Researcher: The target is leucyl/phenylalanyl-tRNA--protein transferase from Actinomycetota. The site is mostly loops and strands, and the binder is a 65-residue minibinder.

Target sequence: MPTPLDASVWDFPTPEQMPKDDLVTLGADLKPETLIDSYKHGIFPMHIQIGNKREIGWWSPLQRGILPLDKINISSSLKKSMKKYFVTFDQDFDAVIEGCGDDKRPKGWINKDIKIAYKKLFDLGYVHSVEVWNKKDELVGGLYGVEVNGLFAGESMFHKETDASKTAMVYLVNQLKEAGGERIFDVQWQTPHLKSMGVIKISRAKYISLLPEVMNTTPAF

Starting binder: LEVSEFMTLKEFLDSLTLDQIAEFITQLEEDAQAYKEMGDEGGYAKAEIILNTARQLKKRYFGIN

A model of the two together, with the target as the first chain:
Amino acid sequence: MPTPLDASVWDFPTPEQMPKDDLVTLGADLKPETLIDSYKHGIFPMHIQIGNKREIGWWSPLQRGILPLDKINISSSLKKSMKKYFVTFDQDFDAVIEGCGDDKRPKGWINKDIKIAYKKLFDLGYVHSVEVWNKKDELVGGLYGVEVNGLFAGESMFHKETDASKTAMVYLVNQLKEAGGERIFDVQWQTPHLKSMGVIKISRAKYISLLPEVMNTTPAF
Amino acid sequence: LEVSEFMTLKEFLDSLTLDQIAEFITQLEEDAQAYKEMGDEGGYAKAEIILNTARQLKKRYFGIN
């Protein structure tokens, strides 16, 4: 069970107050209580830097990618590939977030501040990682995300070997299904890769309307 | 408990010049292409979202494409 948090001092907008952009507002901070309250409002951080001006962007996709847990698409080739791997949870978050990291990417979308903030959330029990290991005990894929009650917001994933990130998703989905209750596996935006796994798009308003019941569901992790 | 207020999109955009947002859009186009060439689908998707957002804000706030 995660460590209880103080109330956020920031008043995140309701759907009626949100602009008709994926970027909703800017500023605030990355304290644990701020971050967790943002997820409860259907909002998540991603920095914007223009010249020397850098702000925390707070985003709520107009078309939100979610994975219906009963609709995950597991092809026969994926089932075969998964036999190459074993999977753990929360065993090496530092290696997973580094594997997902931006140091090999132009500009890097996850900066040091966000990595530090997610490490704090991991230590508090709100962030979880999935590790995918090959038979040589090498970390070859994984994902991490923020869990708030029945919500799991997948933040990033990586792979070094075929189907390793998809394997992480399958094991995460199995964990969430086993825990039961009303749950959302949120992936922010759909990509072709995520669509192939069963991710659909729903409106921002629909996504946020589901959150109250999801927030009554006990965490899976 | 007192509630702190966010910066609005308008307040943020008021702090920028047209040249700054145009340069940002150009950099995002380059970043998206780099992610695509690397096969980084997640990075590409995020870059495309930010790019499309920046283009819409530029058009709406500055009145040009």

Modeller: All structures and outcomes here come from prediction rather than measurement, so real binding may differ.

Researcher: Take L16V with F24Y. Binder L16 rests on target I50, and F24 on target I48, Q49 and I50.

Modeller: This mutant ranks higher and becomes the template, the design that later replacements build on. Y24 keeps the same partners, while V16 holds I50 and adds target K53. Both plausibly preserve the nonpolar cover over I50, but their contributions can't be separated.

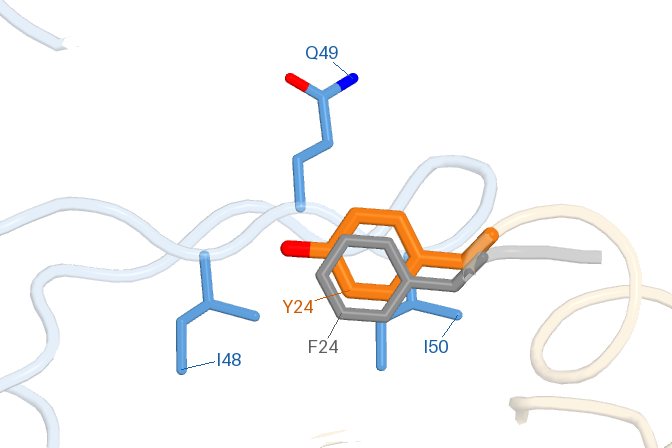
F24Y beside target I48, Q49 and I50, with the old side chain gray, the new one orange and target residues blue. Dashes in these pictures mark polar contacts in a single prediction; the description keeps to bonds found in a majority of the models.

Researcher: What about F12E and A47Y? Binder F12 lies against target L26, I48, I50, K53 and E55, and A47 against target W109.

Modeller: It ranks lower. Y47 gains a hydrogen bond to the target's K107 backbone, but E12 retains only L26 and brings its negative charge near E55. Burying less of that hydrophobic patch probably hurts.

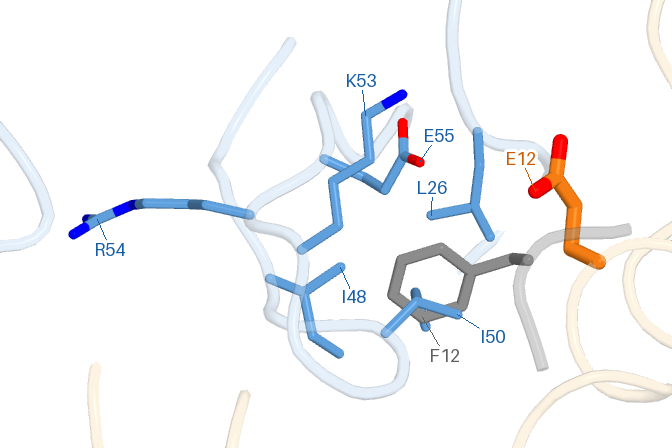
F12E with target L26, I48, I50, K53 and E55.

Researcher: And L9M, S15T and I50K? Binder L9 grazes target L26, S15 grazes target K53, and the binder's I50 meets target M46, W59 and W109.

Modeller: The ranking is about level, so the template stays. M9 settles against target L23 and L26, and T15 changes little. K50 loses W109 but hydrogen-bonds to the target's H47 backbone. Gains and losses may cancel.

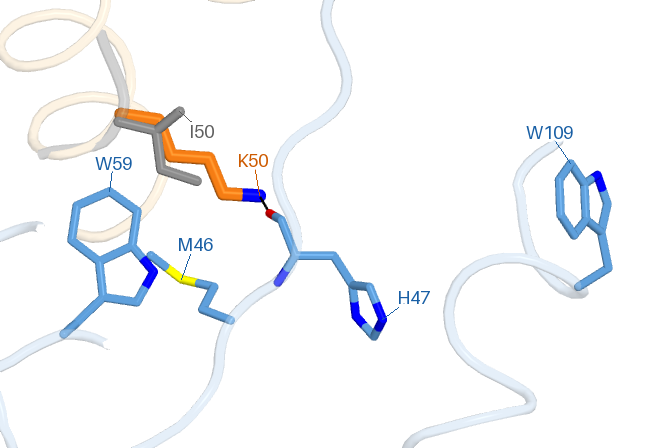
I50K among target M46, H47, W59 and W109.

Researcher: Consider F6Q, L9V and I21V. Binder F6 covers target W10, F12, T25, L26, A28 and W58. L9 brushes target L26, and I21 touches target I50.

Modeller: Together they rank higher, and all three enter the template. Q6 keeps W10 and hydrogen-bonds to the target's D11 backbone. V9 fits against target L23, V24 and L26, and V21 retains I50. The new bond or the valine's fit may outweigh the lost aromatic contacts.

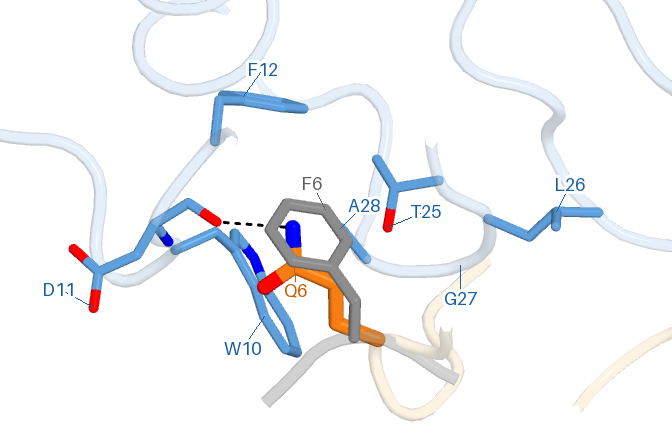
F6Q near target W10, D11, F12, T25 and A28.

Researcher: How do F12V and Q20L fare? Binder F12 spans the target patch around L26, I48 and I50, and Q20 touches target G51.

Modeller: Their mutant ranks far lower. L20 still meets G51, but V12 reaches only L26 and I50. Valine is hydrophobic yet probably too short to fill the space the ring occupies.

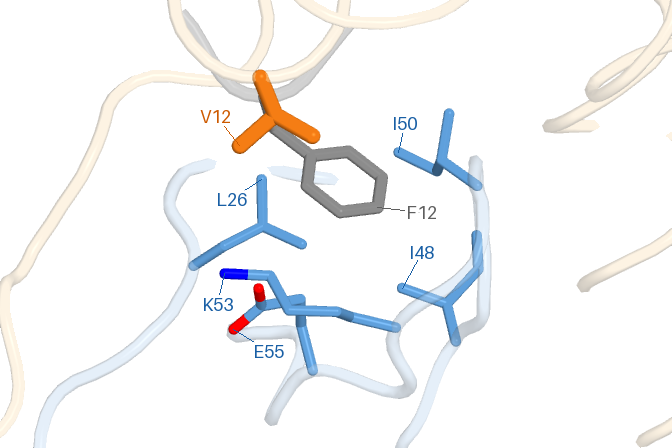
F12V facing target L26, I48, I50, K53 and E55.

Researcher: Suppose we combine E5M, F12N and R60Y. Binder E5 skims target L26, G27 and A28, and F12 covers its patch. R60 forms a salt bridge with target D21 and a hydrogen bond to the target's K20 backbone.

Modeller: That ranks much lower, and the binder shifts position. M5 spreads over target W10, F12 and W58, but N12 holds only L26, and Y60 has no lasting partner. Losing both a hydrophobic anchor and a charge pair is a likely cause.

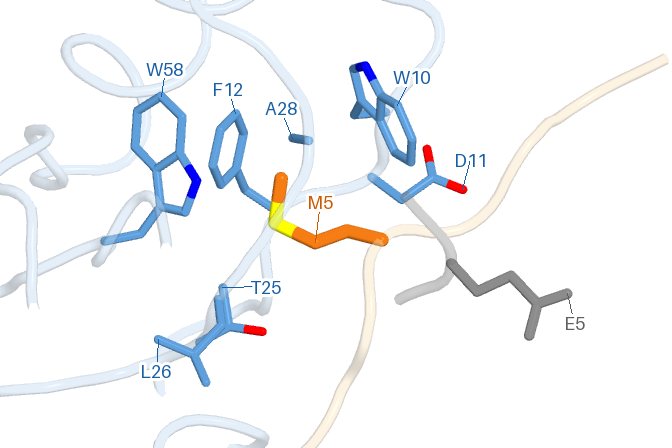
E5M by target W10, F12, T25 and W58, with the old binder laid onto the new pose.

Researcher: What of S4I, Q6F and V9L? Binder S4 hydrogen-bonds to target E55 and, backbone to backbone, to A28. Q6 meets target W10 and D11, and V9 meets target L23, V24 and L26.

Modeller: They rank lower. F6 regains broad contact around W10, and L9 trades V24 for target P19. I4 touches W10 but loses both of serine's bonds. Added nonpolar contact apparently doesn't repay the hydrogen bonds lost at positions 4 and 6.

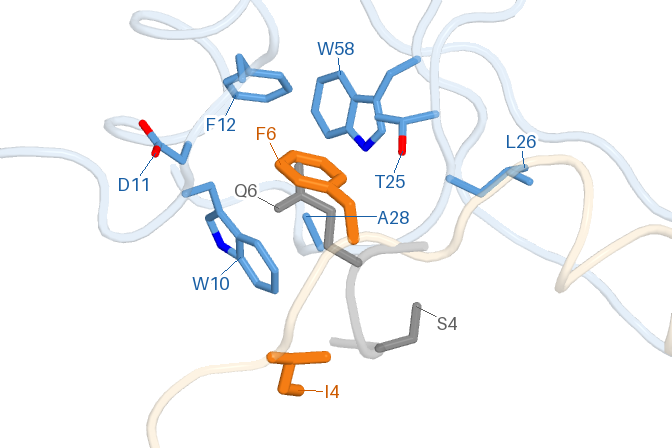
Q6F and S4I around target W10, D11, F12 and A28.

Researcher: Take G43Q with R60F. Binder G43 is only just in reach of target W109, while R60 engages target K20 and D21.

Modeller: The pair ranks lower. Q43 merely skirts target C100, D102 and S156. F60 finds no stable contact, and binder L57 also leaves D21. Like tyrosine, phenylalanine cannot supply the positive charge that aspartate seems to favor.

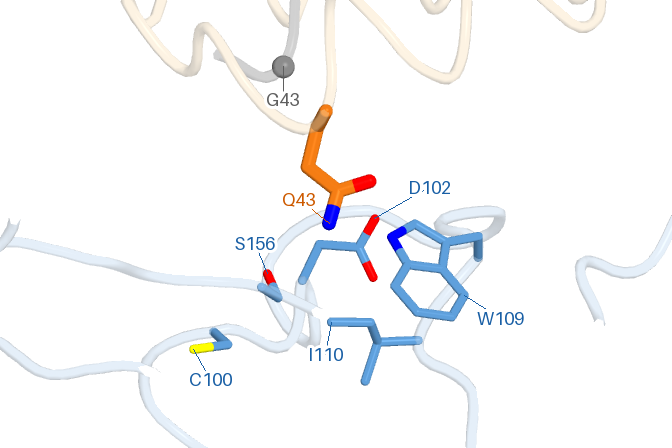
G43Q near target C100, D102, W109 and S156.

Researcher: And V3Y with S4F? Binder V3 lightly touches target W10, A28 and D29, and S4 bonds to target A28 and E55.

Modeller: This mutant ranks below the template. Y3 only grazes A28. F4 keeps the backbone bond but has no hydroxyl for E55, so the rings seem to add bulk without useful contact.

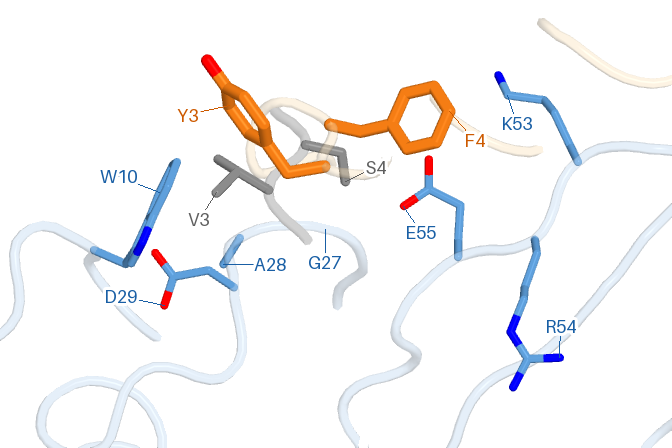
S4F and V3Y beside target W10, A28, D29 and E55.

Researcher: What happens with E2K, Q20E and I49L? Binder E2 forms a salt bridge with target R54, hydrogen-bonds to H47 and touches I56, though it sits near the like-charged D113. Q20 meets target G51, and I49 meets target W189.

Modeller: The result ranks lower. E20 and L49 keep those partners, whereas K2 gives up the glutamate's contacts and just brushes target A28 and D29. The lost pairing with R54 is the likeliest cost.

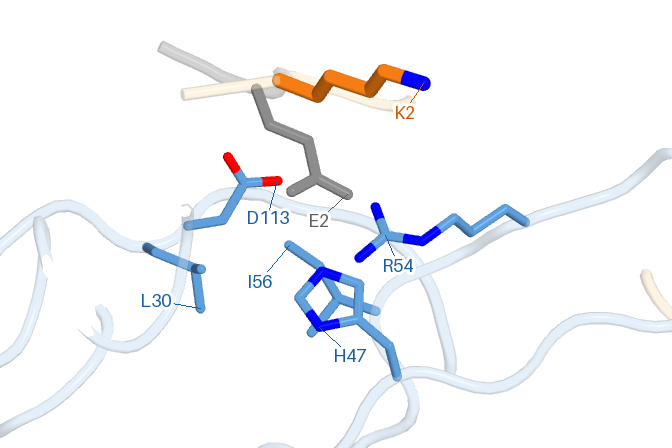
E2K with target H47, R54, I56 and D113.

Researcher: Consider Q6N and Y61R. Binder Q6 lies on target W10 and bonds to the D11 backbone, while Y61 has faint contact with target P19 and D21.

Modeller: Lower is where this one ranks. The shorter N6 moves to target T25 and L26 and bonds to the A28 backbone, and binder S4 loses target E55. R61 finds no consistent partner. Glutamine's reach may help position the loop.

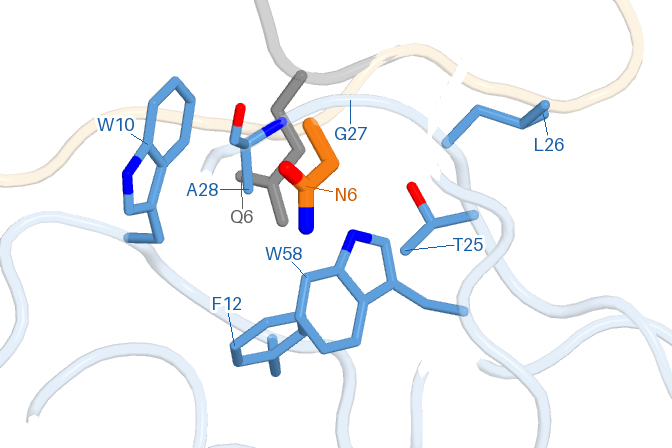
Q6N among target W10, T25, L26 and A28.

Researcher: How about S4H, V9T and F12M? Binder S4 bonds to target A28 and E55, V9 meets target L23, V24 and L26, and F12 covers the neighboring patch.

Modeller: The mutant ranks far lower. H4 switches to backbone bonds with the target's V9 and D11, and T9 retains only L26. M12 keeps most of the ring's partners but misses target I48, as every replacement there so far does. Any of these changes could contribute.

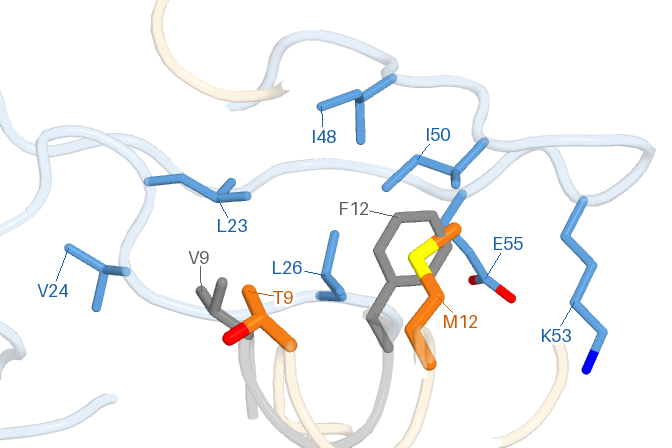
F12M and V9T against target L23, V24, L26, I48 and I50.

Researcher: And L13F with Q20E? Binder L13 hardly reaches target I50, and Q20 rests against target G51.

Modeller: It ranks about the same, and the template is unchanged. F13 makes fuller contact with I50, and E20 stays on G51. Glutamate seems tolerated here, which points to E2K or I49L for the earlier drop.

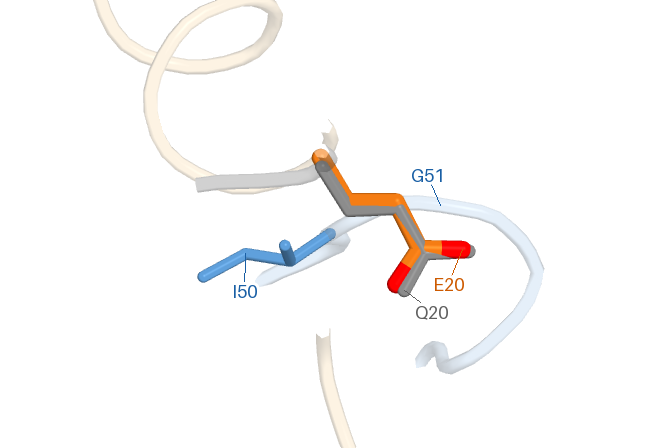
Q20E next to target I50 and G51.

Researcher: What about E2A and Q6W? Binder E2 engages target H47, R54 and I56, and Q6 meets target W10 and D11.

Modeller: These rank lower. W6 keeps the D11 backbone bond and covers a broad surface including target W10 and W58. But A2 only brushes the target's V9, and binder S4 and M7 lose hydrogen bonds to target A28, E55 and T25. The missing glutamate or the bulky ring may unsettle the loop.

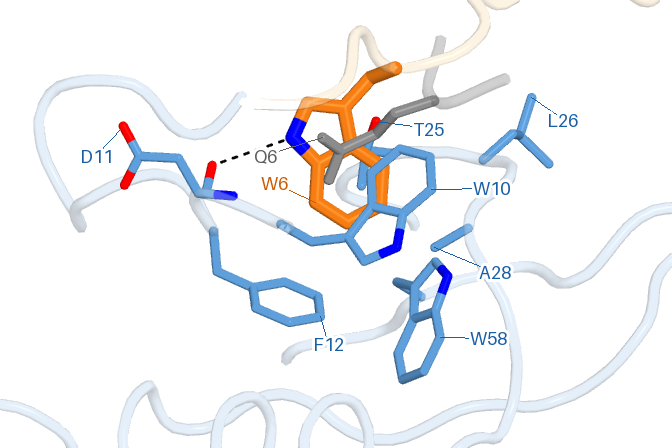
Q6W over target W10, D11, F12, T25 and W58.

Researcher: Take Q6K, Y24K and D40R. Binder Q6 meets target W10 and D11, Y24 lies on target I48 and I50, and D40 has no regular partner.

Modeller: This ranks far lower, and the binder can't be placed reliably, so there are no trustworthy new contacts to explain it. Lysine may be a poor cover for those isoleucines, but that is conjecture.

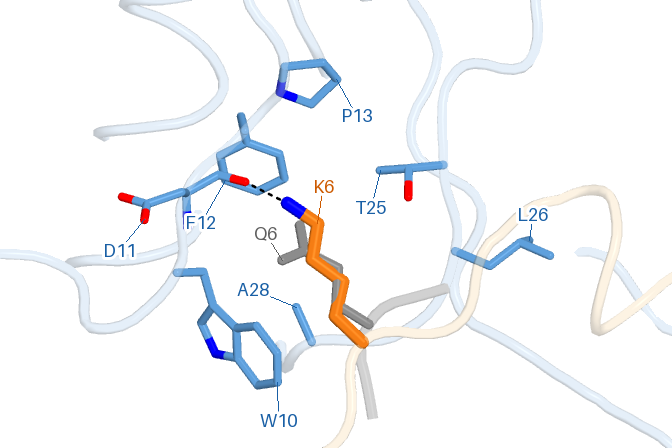
Q6K near target W10, D11, F12 and T25.

Researcher: And Q6F with Y24F? Binder Q6 again starts on target W10 and D11, and Y24 on target I48 and I50.

Modeller: The mutant ranks lower. F24 keeps both isoleucines and adds target Q49. F6 makes wide contact but lacks the D11 bond, and binder S4 loses its bonds to target A28 and E55. A ring at position 6 may disturb the loop, though the missing tyrosine hydroxyl could also matter.

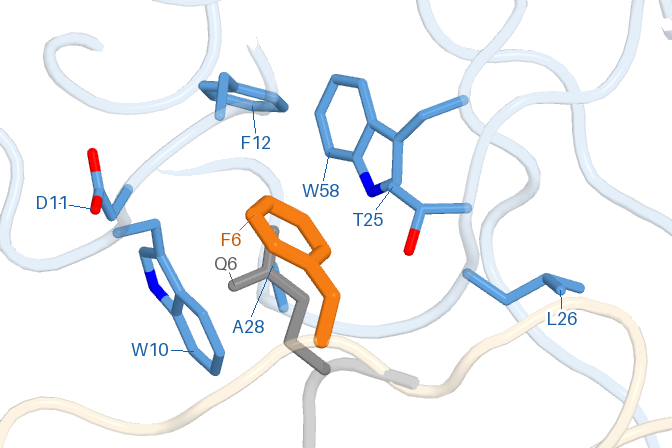
Q6F with target W10, D11, F12, T25, A28 and W58.

Researcher: Which design comes out best overall?

Modeller: The template carrying F6Q, L9V, L16V, I21V and F24Y. It ranks far higher than the start, and its interface is predicted with confidence.

Final binder: LEVSEQMTVKEFLDSVTLDQVAEYITQLEEDAQAYKEMGDEGGYAKAEIILNTARQLKKRYFGIN

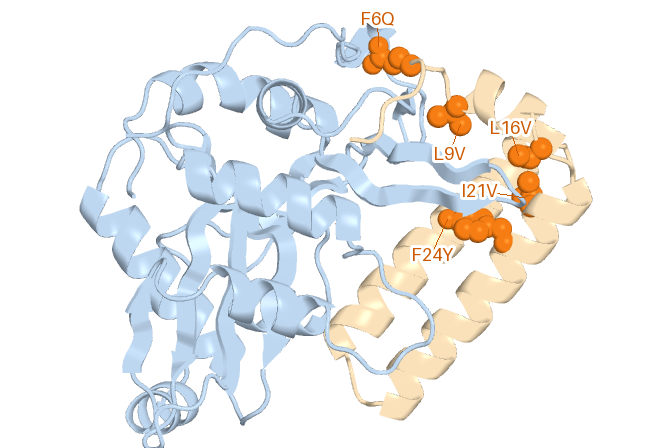
The final complex, with the target pale blue, the binder pale orange and side chains that differ from the start as orange spheres.

Researcher: What does this target want from a binder?

Modeller: The predictions favor hydrophobic cover over target L23, V24, L26, I48 and I50, with phenylalanine at binder position 12, valines at 9, 16 and 21, and tyrosine at 24. They also favor polar side chains in the binder's opening loop: E2 for target R54 and H47, S4 for target E55, and Q6 for the target's D11 backbone. Binder M7 adds backbone bonds to target T25 and L26, and R60 supplies a positive charge for target D21.

Replacements always come in groups, so each preference is an inference. Still, the predictions argue against replacing the ring at 12, adding bulk at 4 or 6, or removing the charges at 2 and 60, even when new contacts appear elsewhere.